Interviewer: What is the target?

Designer: It is stage II sporulation protein AA, the anti-sigma F factor antagonist, from Paenibacillus.

Interviewer: The target's sequence is: MSLRIRTEGPALIIDFAGAVDQHAEERYLRHRDWRQGLGDGRRTLILNFSEMSFIHITGITMLVRLAQYGEEGQYQTFAYGLSEQYHKLFRLIGLTQHMMIYPDEYTLMRRLKSLEEIS

The starting design, a 70-residue minibinder, is: MTKEEFKRIQKERLREIAPELSEEAIEAIAEIVYELGAGFPDEEIREKVELLAGNAKAVEKPEESFFNSL

Predicted complex (target, then binder):
């Protein structure tokens, strides 16, 4: 499992690769208090699942926390690259109430540009 | 109901329906269900528990049939 954090304008992007589990939180995400925000006034967190093979149950716990921290951290969570099966699972367990799912990066980035112009 | 009491109830359910799961998986599922739906009716909570148990079993024994049934 590997994880990359990058920035794209007002967004912070997390690229997941391989089998996602709680080690992602422990190794890569724990250094930051997400409830205090994304840094530099960023208000958009993007989760890229395009290179994810599957997610362990402990990885889902981590995603729940990240998405829910957005209320305190003043950010909204978006995702793309999720398989249809995982999208259905996330919907049925209620996780999609805390993140907006898009089919691909292009569609999401167009939406985000539109939202920036409105604000 | 406290978070600990809620999670205890879900863990008992998990040990009945999916005794093969590790305690780490059981703890994780109880946490997820608490955070996403502790205020929902018990039947909806039970359904979420069963879905997550199925996912955990499929990942530990990679049989694709679980996701085809969703």
């Amino acid at each position: 499992m590997s994880l990359r954090i990058r920035t794209e304008g007002p967004a912070l992007i997390i690229d997941f690769a391989g089998a996602v589990d709680q080690h992602a939180e422990e190794r890569y995400l724990r250094h930051r208090d997400w409830r205090q925000g994304l840094g530099d006034g960023r208000r958009t967190l993007i989760l890229n699942f395009s290179e994810m093979s599957f997610i362990h149950i402990t990885g889902i716990t981590m995603l729940v926390r990240l998405a829910q921290y957005g209320e305190e951290g003043q950010y909204q969570t978006f995702a793309y690259g999720l398989s249809e099966q995982y999208h259905k699972l996330f919907r049925l367990i209620g996780l999609t109430q805390h993140m907006m799912i898009y089919p691909d990066e292009y569609t999401l980035m167009r939406r985000l540009k539109s939202l920036e112009e409105i604000s | 109901m406290t978070k600990e009491e809620f999670k205890r109830i879900q863990k008992e359910r998990l040990r009945e329906i999916a005794p093969e799961l590790s305690e780490e998986a059981i703890e994780a599922i109880a946490e997820i269900v608490y955070e996403l739906g502790a205020g929902f009716p018990d039947e909806e909570i039970r359904e979420k528990v069963e879905l997550l148990a199925g996912n955990a079993k499929a990942v530990e024994k990679p049989e694709e049939s679980f996701f085809n049934s969703l």

Where does it sit?

Designer: Mainly against two helical stretches of the target, Ile57 to Gln68 and Gln85 to Leu95. The binder's second helix lies along the first stretch, while its third and fourth reach the other. All structures and outcomes here are computed predictions, so real binding may differ.

Interviewer: The first round is A28T. What does the alanine touch?

Designer: The binder's Ala28, in helix 2, rests against the target's Ile57 and Thr58, with a backbone hydrogen bond to Thr61. Threonine scores far below the starting design, our baseline, and the binder has no reliable placement. There is probably too little room for a branched side chain.

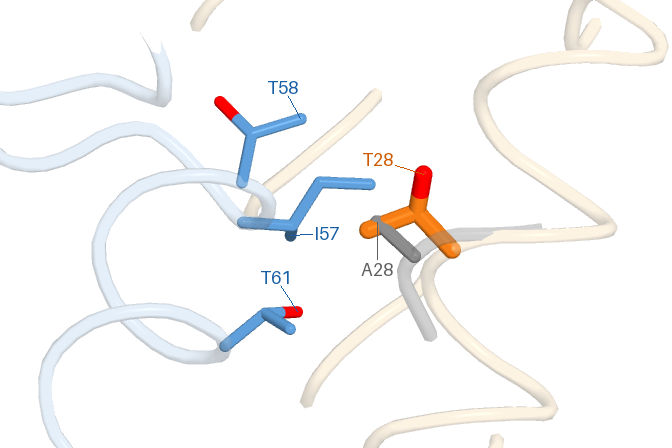
A28T beside the target's Ile57, Thr58 and Thr61, with the old side chain gray, the new one orange and target residues blue. Dashes in these pictures mark polar contacts in a single prediction; only those that persist from model to model count as bonds in the text.

Interviewer: What about L36E, further along that helix?

Designer: Leu36 contacts the target's Val64, Ile93, Gly94 and Leu95. Glutamate is predicted to weaken binding, and the binder's position becomes uncertain. Burying a charge among those nonpolar residues is likely costly.

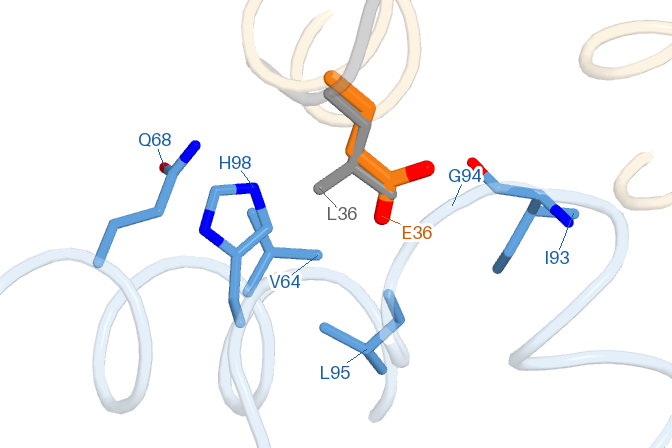
L36E laid onto the earlier pose, near the target's Val64, Ile93, Gly94 and Leu95.

Interviewer: Next come E24K, E35L and K61D together.

Designer: In helix 2, Glu24 touches the target's Thr58, and Glu35 touches Val64 and makes a backbone hydrogen bond with Gln68. The binder's Lys61, in a loop, has no consistent partner. The combination scores far below the baseline, with no dependable binding arrangement. No single change can be blamed.

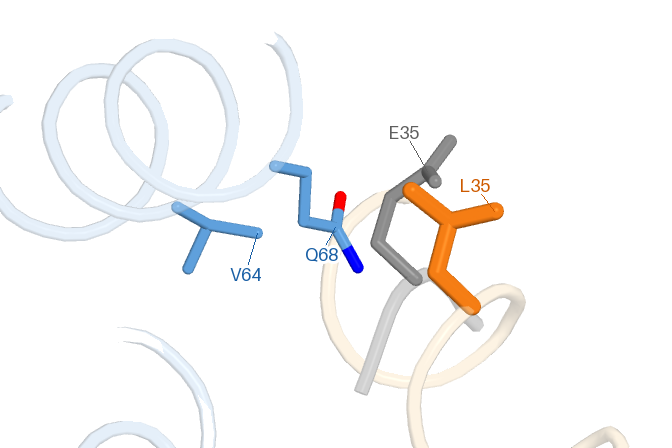
E35L laid onto the earlier pose, with the target's Val64 and Gln68.

Interviewer: And E35I alone?

Designer: It replaces the same glutamate beside the target's Val64 and Gln68. This design is predicted to bind more tightly and becomes the baseline. Ile35 packs against both residues, and the binder's Glu31 now leans on the target's Arg65, already its salt bridge partner. A nonpolar side chain plausibly covers the valine better than a charged one.

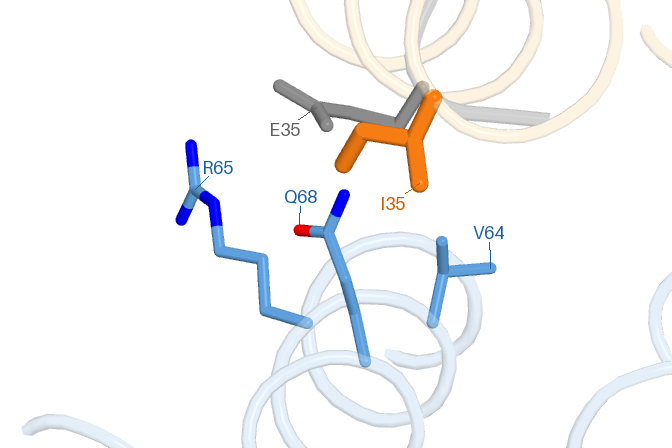
E35I with the target's Val64, Arg65 and Gln68.

Interviewer: What happens with A28L?

Designer: Leucine takes the place of the alanine against the target's Ile57 and Thr58, and is predicted to weaken binding sharply. No convincing complex emerges. Both a polar and a nonpolar replacement fare badly here, which points to size as the problem.

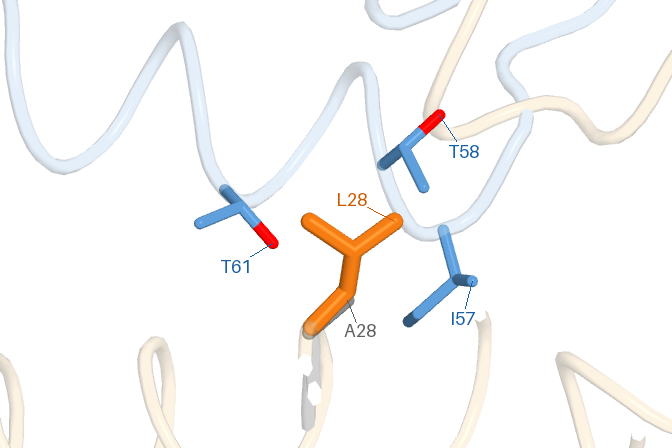
A28L laid onto the earlier pose, beside the target's Ile57, Thr58 and Thr61.

Interviewer: How about L52F, in helix 3?

Designer: Leu52 sits against the target's Ile57 and Ile93. Phenylalanine scores far below the baseline and leaves the docking unresolved. It is still hydrophobic, so I suspect the rigid ring doesn't fit between those isoleucines.

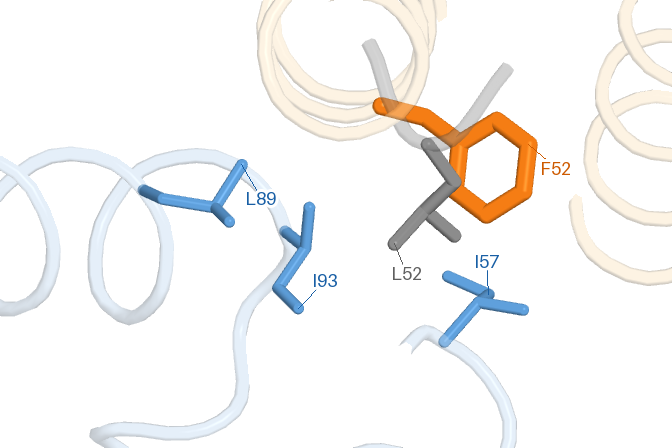
L52F laid onto the earlier pose, near the target's Ile57, Leu89 and Ile93.

Interviewer: Then L70Y, at the binder's C-terminus.

Designer: Leu70 lies against the target's Lys88 and makes a backbone hydrogen bond to it. With tyrosine, the design is predicted to bind much more weakly, and its placement is unreliable. The ring may disturb how the tail settles, but the contacts don't explain so large a drop.

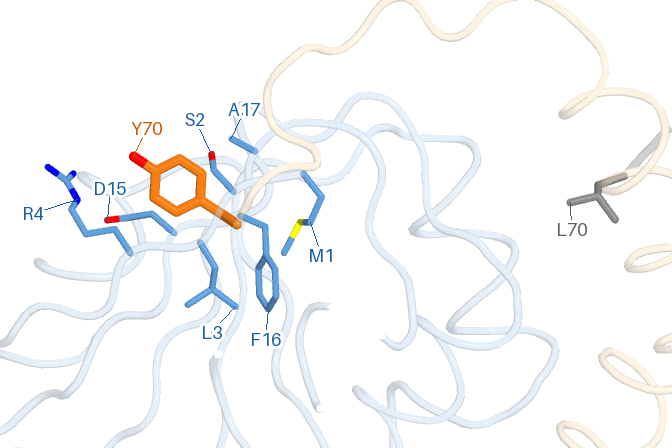
L70Y laid onto the earlier pose, with target residues including Met1, Leu3, Arg4 and Phe16.

Interviewer: What does N55F do?

Designer: The binder's Asn55, in helix 3, touches only the target's Leu89. The change is predicted to strengthen binding, so it joins the baseline. Phe55 reaches the target's Ile55, Ile57, Ile60, Tyr86 and Leu89, and the binder's Leu51 also gains contact with Leu89. The ring appears to fill a hydrophobic pocket that asparagine leaves mostly empty, bridging the two stretches of the site.

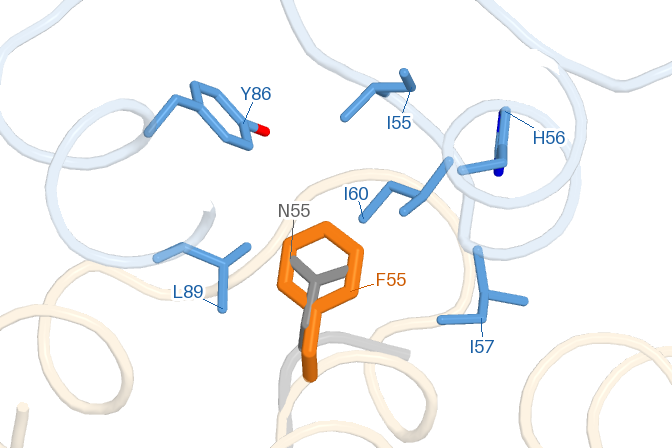
N55F among the target's Ile55, Ile57, Ile60, Tyr86 and Leu89.

Interviewer: And reversing a charge with E63K?

Designer: Glu63, in helix 4, has no lasting contact with the target. The variant scores level with the baseline and isn't kept. Lysine finds no partner either, which may be why the charge matters little. The binder's Pro62 does meet the target's Phe54, and its Glu64 hydrogen bonds to Gln85, without apparent benefit.

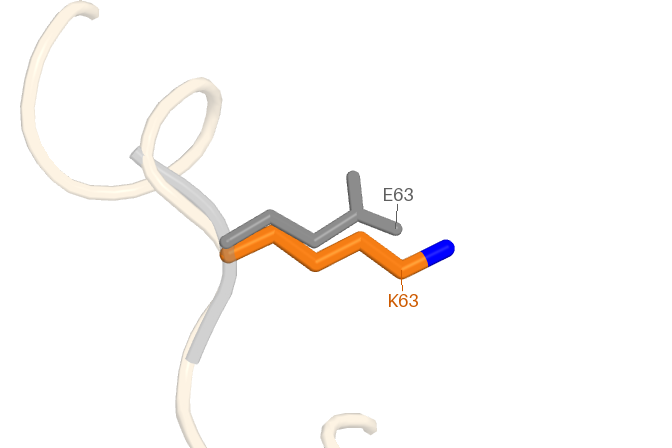
E63K, with no target residue close enough to draw.

Interviewer: The next round combines V59G, N68A and S69A.

Designer: Val59, in the loop after helix 3, only grazes the target's His56 in this baseline. Asn68 and Ser69, in helix 4, have no regular partners. The trio scores above the baseline, and all three are carried forward. None of the new residues holds a contact, but the binder's Phe67 gains one with the target's Leu89. Glycine may ease the turn and the alanines may steady the helix, though their contributions can't be separated.

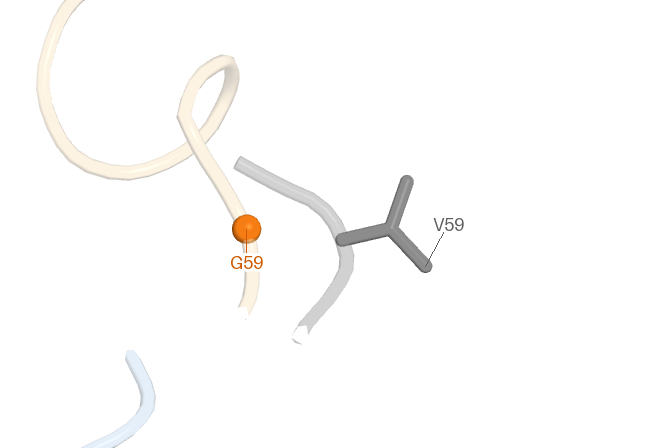
V59G, with no target residue near enough to show.

Interviewer: What about F40L, G54A and E63K together?

Designer: The binder's Phe40, in a loop, and Gly54, in helix 3, make no stable contact, while Glu63 now just brushes the target's Ser53 and Gln85. Predicted binding is essentially unchanged, so the baseline stays. The replacements don't engage the target. The binder's Lys48 gains a hydrogen bond to the backbone of the target's Ile93, and its Leu70 meets Leu89, with no net gain.

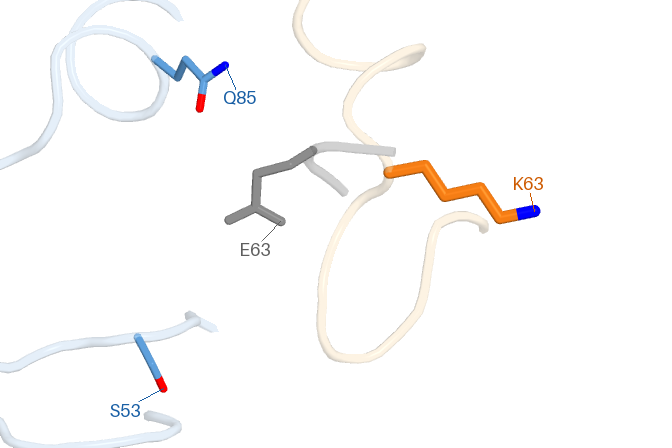
E63K with the target's Ser53 and Gln85.

Interviewer: Back in helix 2, how does E31R fare?

Designer: Glu31 packs against the target's Thr61 and Arg65, forming a salt bridge with the latter. Arginine is predicted to weaken binding. It still touches Thr61, but puts a positive charge beside Arg65, and the binder's Phe67 loses Leu89. Trading attraction for repulsion probably outweighs the few contacts gained elsewhere.

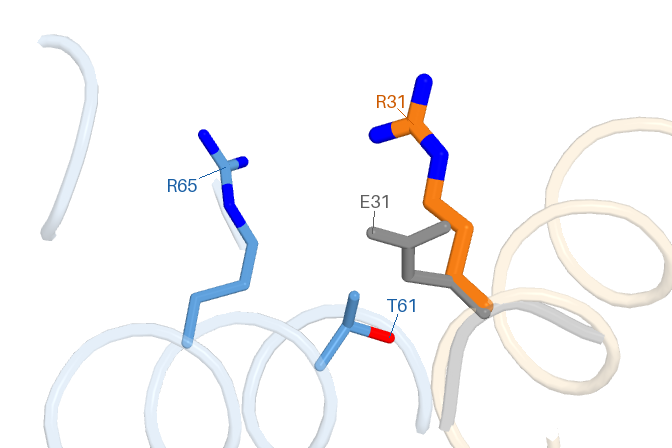
E31R beside the target's Thr61 and Arg65.

Interviewer: And F67H?

Designer: Phe67, in helix 4, rests on the target's Gln85, Tyr86 and Leu89. Histidine scores below the baseline. It keeps no steady contact, and the binder's Glu60, Phe66 and Leu70 lose their packing against the target's Phe54, Leu89 and Lys88, respectively. The smaller, more polar ring seems unable to anchor this end of the binder.

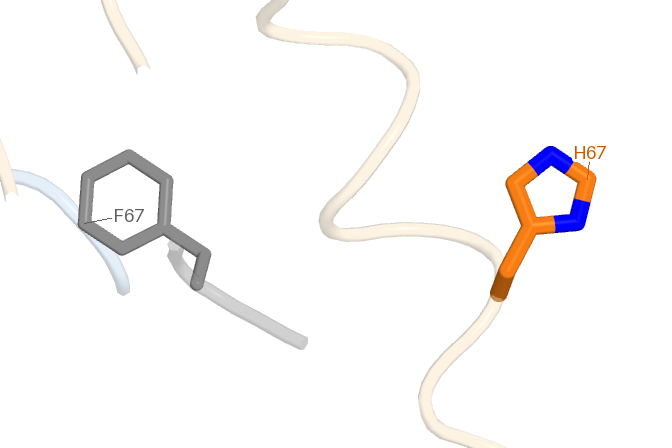
F67H with the old binder laid onto the new pose and no target residue close enough to draw.

Interviewer: What happens with L51W?

Designer: Leu51, in helix 3, touches the target's Leu89 and Leu92. The tryptophan design is predicted to bind more weakly. Trp51 finds no firm contact, and the binder's Phe66 and Phe67 both lose Leu89, although Leu70 picks it up. The bulky ring likely disrupts the cluster around that target leucine.

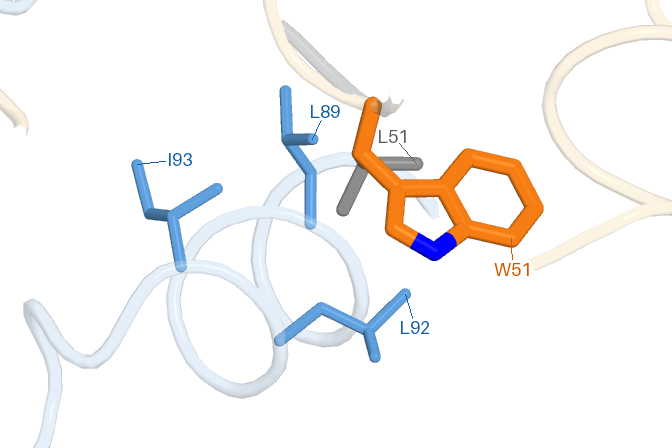
L51W near the target's Leu89, Leu92 and Ile93.

Interviewer: And L51S at the same position?

Designer: Replacing that leucine against the target's Leu89 and Leu92 with serine scores far below the baseline. Ser51 reaches only Leu92, while the binder's Phe67 loses Leu89 and its Leu70 stops packing against Lys88. Serine probably leaves a hydrophobic surface uncovered. Taken with tryptophan, this suggests a need for a medium-sized nonpolar residue.

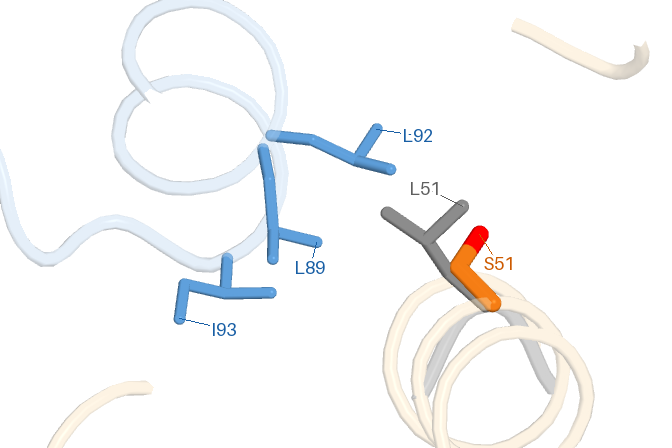
L51S near the target's Leu89, Leu92 and Ile93.

Interviewer: What about I35N?

Designer: Ile35 covers the target's Val64 and Gln68. Asparagine is predicted to weaken binding greatly. It still touches both and adds a backbone hydrogen bond with Gln68, but the binder's Glu31 loses its packing and salt bridge with Arg65. Further away, the target's Leu89 trades the binder's Phe66 for Leu70. A polar amide is probably a poor partner for the valine.

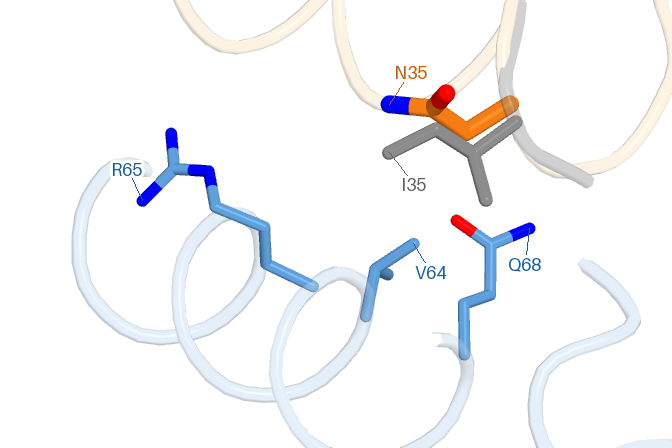
I35N with the target's Val64, Arg65 and Gln68.

Interviewer: How does I32L do?

Designer: Ile32, in helix 2, contacts the target's Ile57, Ile60, Thr61 and Val64. Leucine scores below the baseline. It retains only Ile60 and Val64, while the binder's Leu36 loses Gly94 and His98, and its Lys48 loses Ile93. The two side chains are the same size, so isoleucine's branching near the backbone seems to matter for the fit.

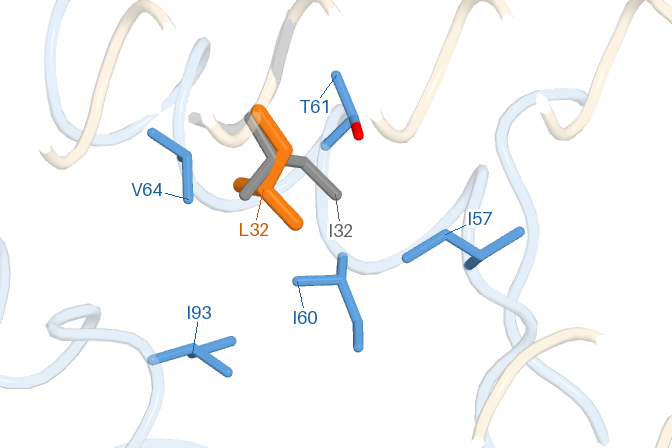
I32L among the target's Ile57, Ile60, Thr61, Val64 and Ile93.

Interviewer: And I35S?

Designer: This again replaces the isoleucine lying on the target's Val64 and Gln68. The design is predicted to bind more weakly than the baseline. Ser35 packs against neither, offering just a backbone hydrogen bond with Gln68. The salt bridge from the binder's Glu31 to Arg65 disappears again, and its Leu36 loses His98. Lost nonpolar cover is a likely cause, though the contacts don't explain why serine costs less than asparagine.

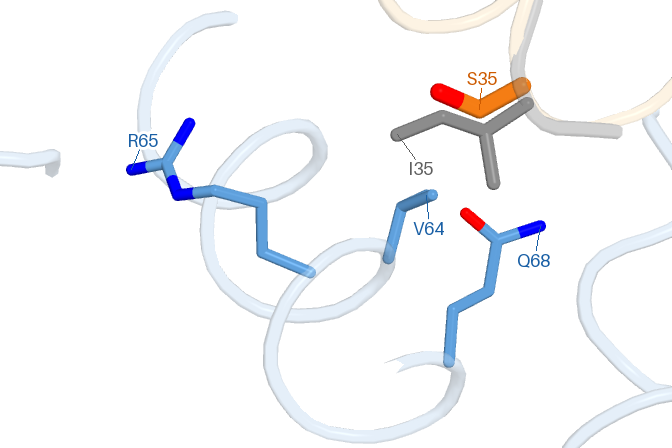
I35S with the target's Val64, Arg65 and Gln68.

Interviewer: Which design comes out best overall?

Designer: The one carrying E35I, N55F, V59G, N68A and S69A. It scores far above the start, with a confidently predicted interface.

Its sequence is: MTKEEFKRIQKERLREIAPELSEEAIEAIAEIVYILGAGFPDEEIREKVELLAGFAKAGEKPEESFFAAL

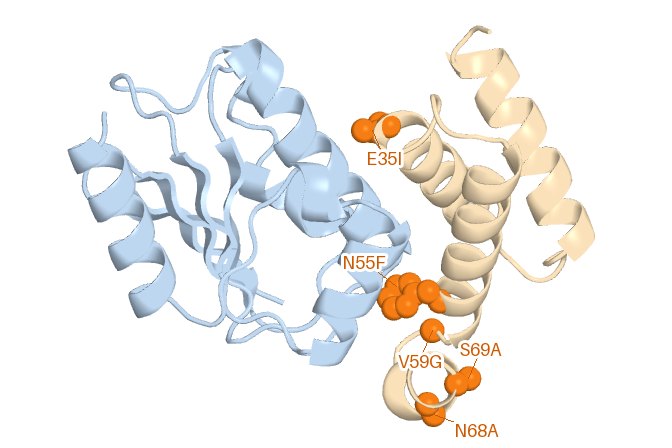
The whole final complex, with the target pale blue, the binder pale orange and side chains that differ from the start as orange spheres.

Interviewer: So what does this target want from a binder?

Designer: The predictions favor closely fitted hydrophobic side chains. On the binder's helix 2, that means a small Ala28 against the target's Ile57 and Thr58, Ile32 over Ile57 to Val64, Ile35 on Val64 and Gln68, and Leu36 by Ile93 and Leu95. The binder's Glu31 supplies a negative charge for the target's Arg65.

On helix 3, they favor Phe55 in the pocket lined by the target's Ile55, Ile57, Ile60, Tyr86 and Leu89, supported by leucines at binder positions 51 and 52. The binder's Phe67 and Leu70 hold the far end, around the target's Tyr86, Lys88 and Leu89. Gly59, Ala68 and Ala69 in the binder are favored only as a set, and its position 63 tolerates either charge.

They argue against extra bulk at binder positions 28, 51, 52 and 70, polar replacements at 35, 36, 51 and 67, leucine at 32, and a positive charge facing the target's Arg65.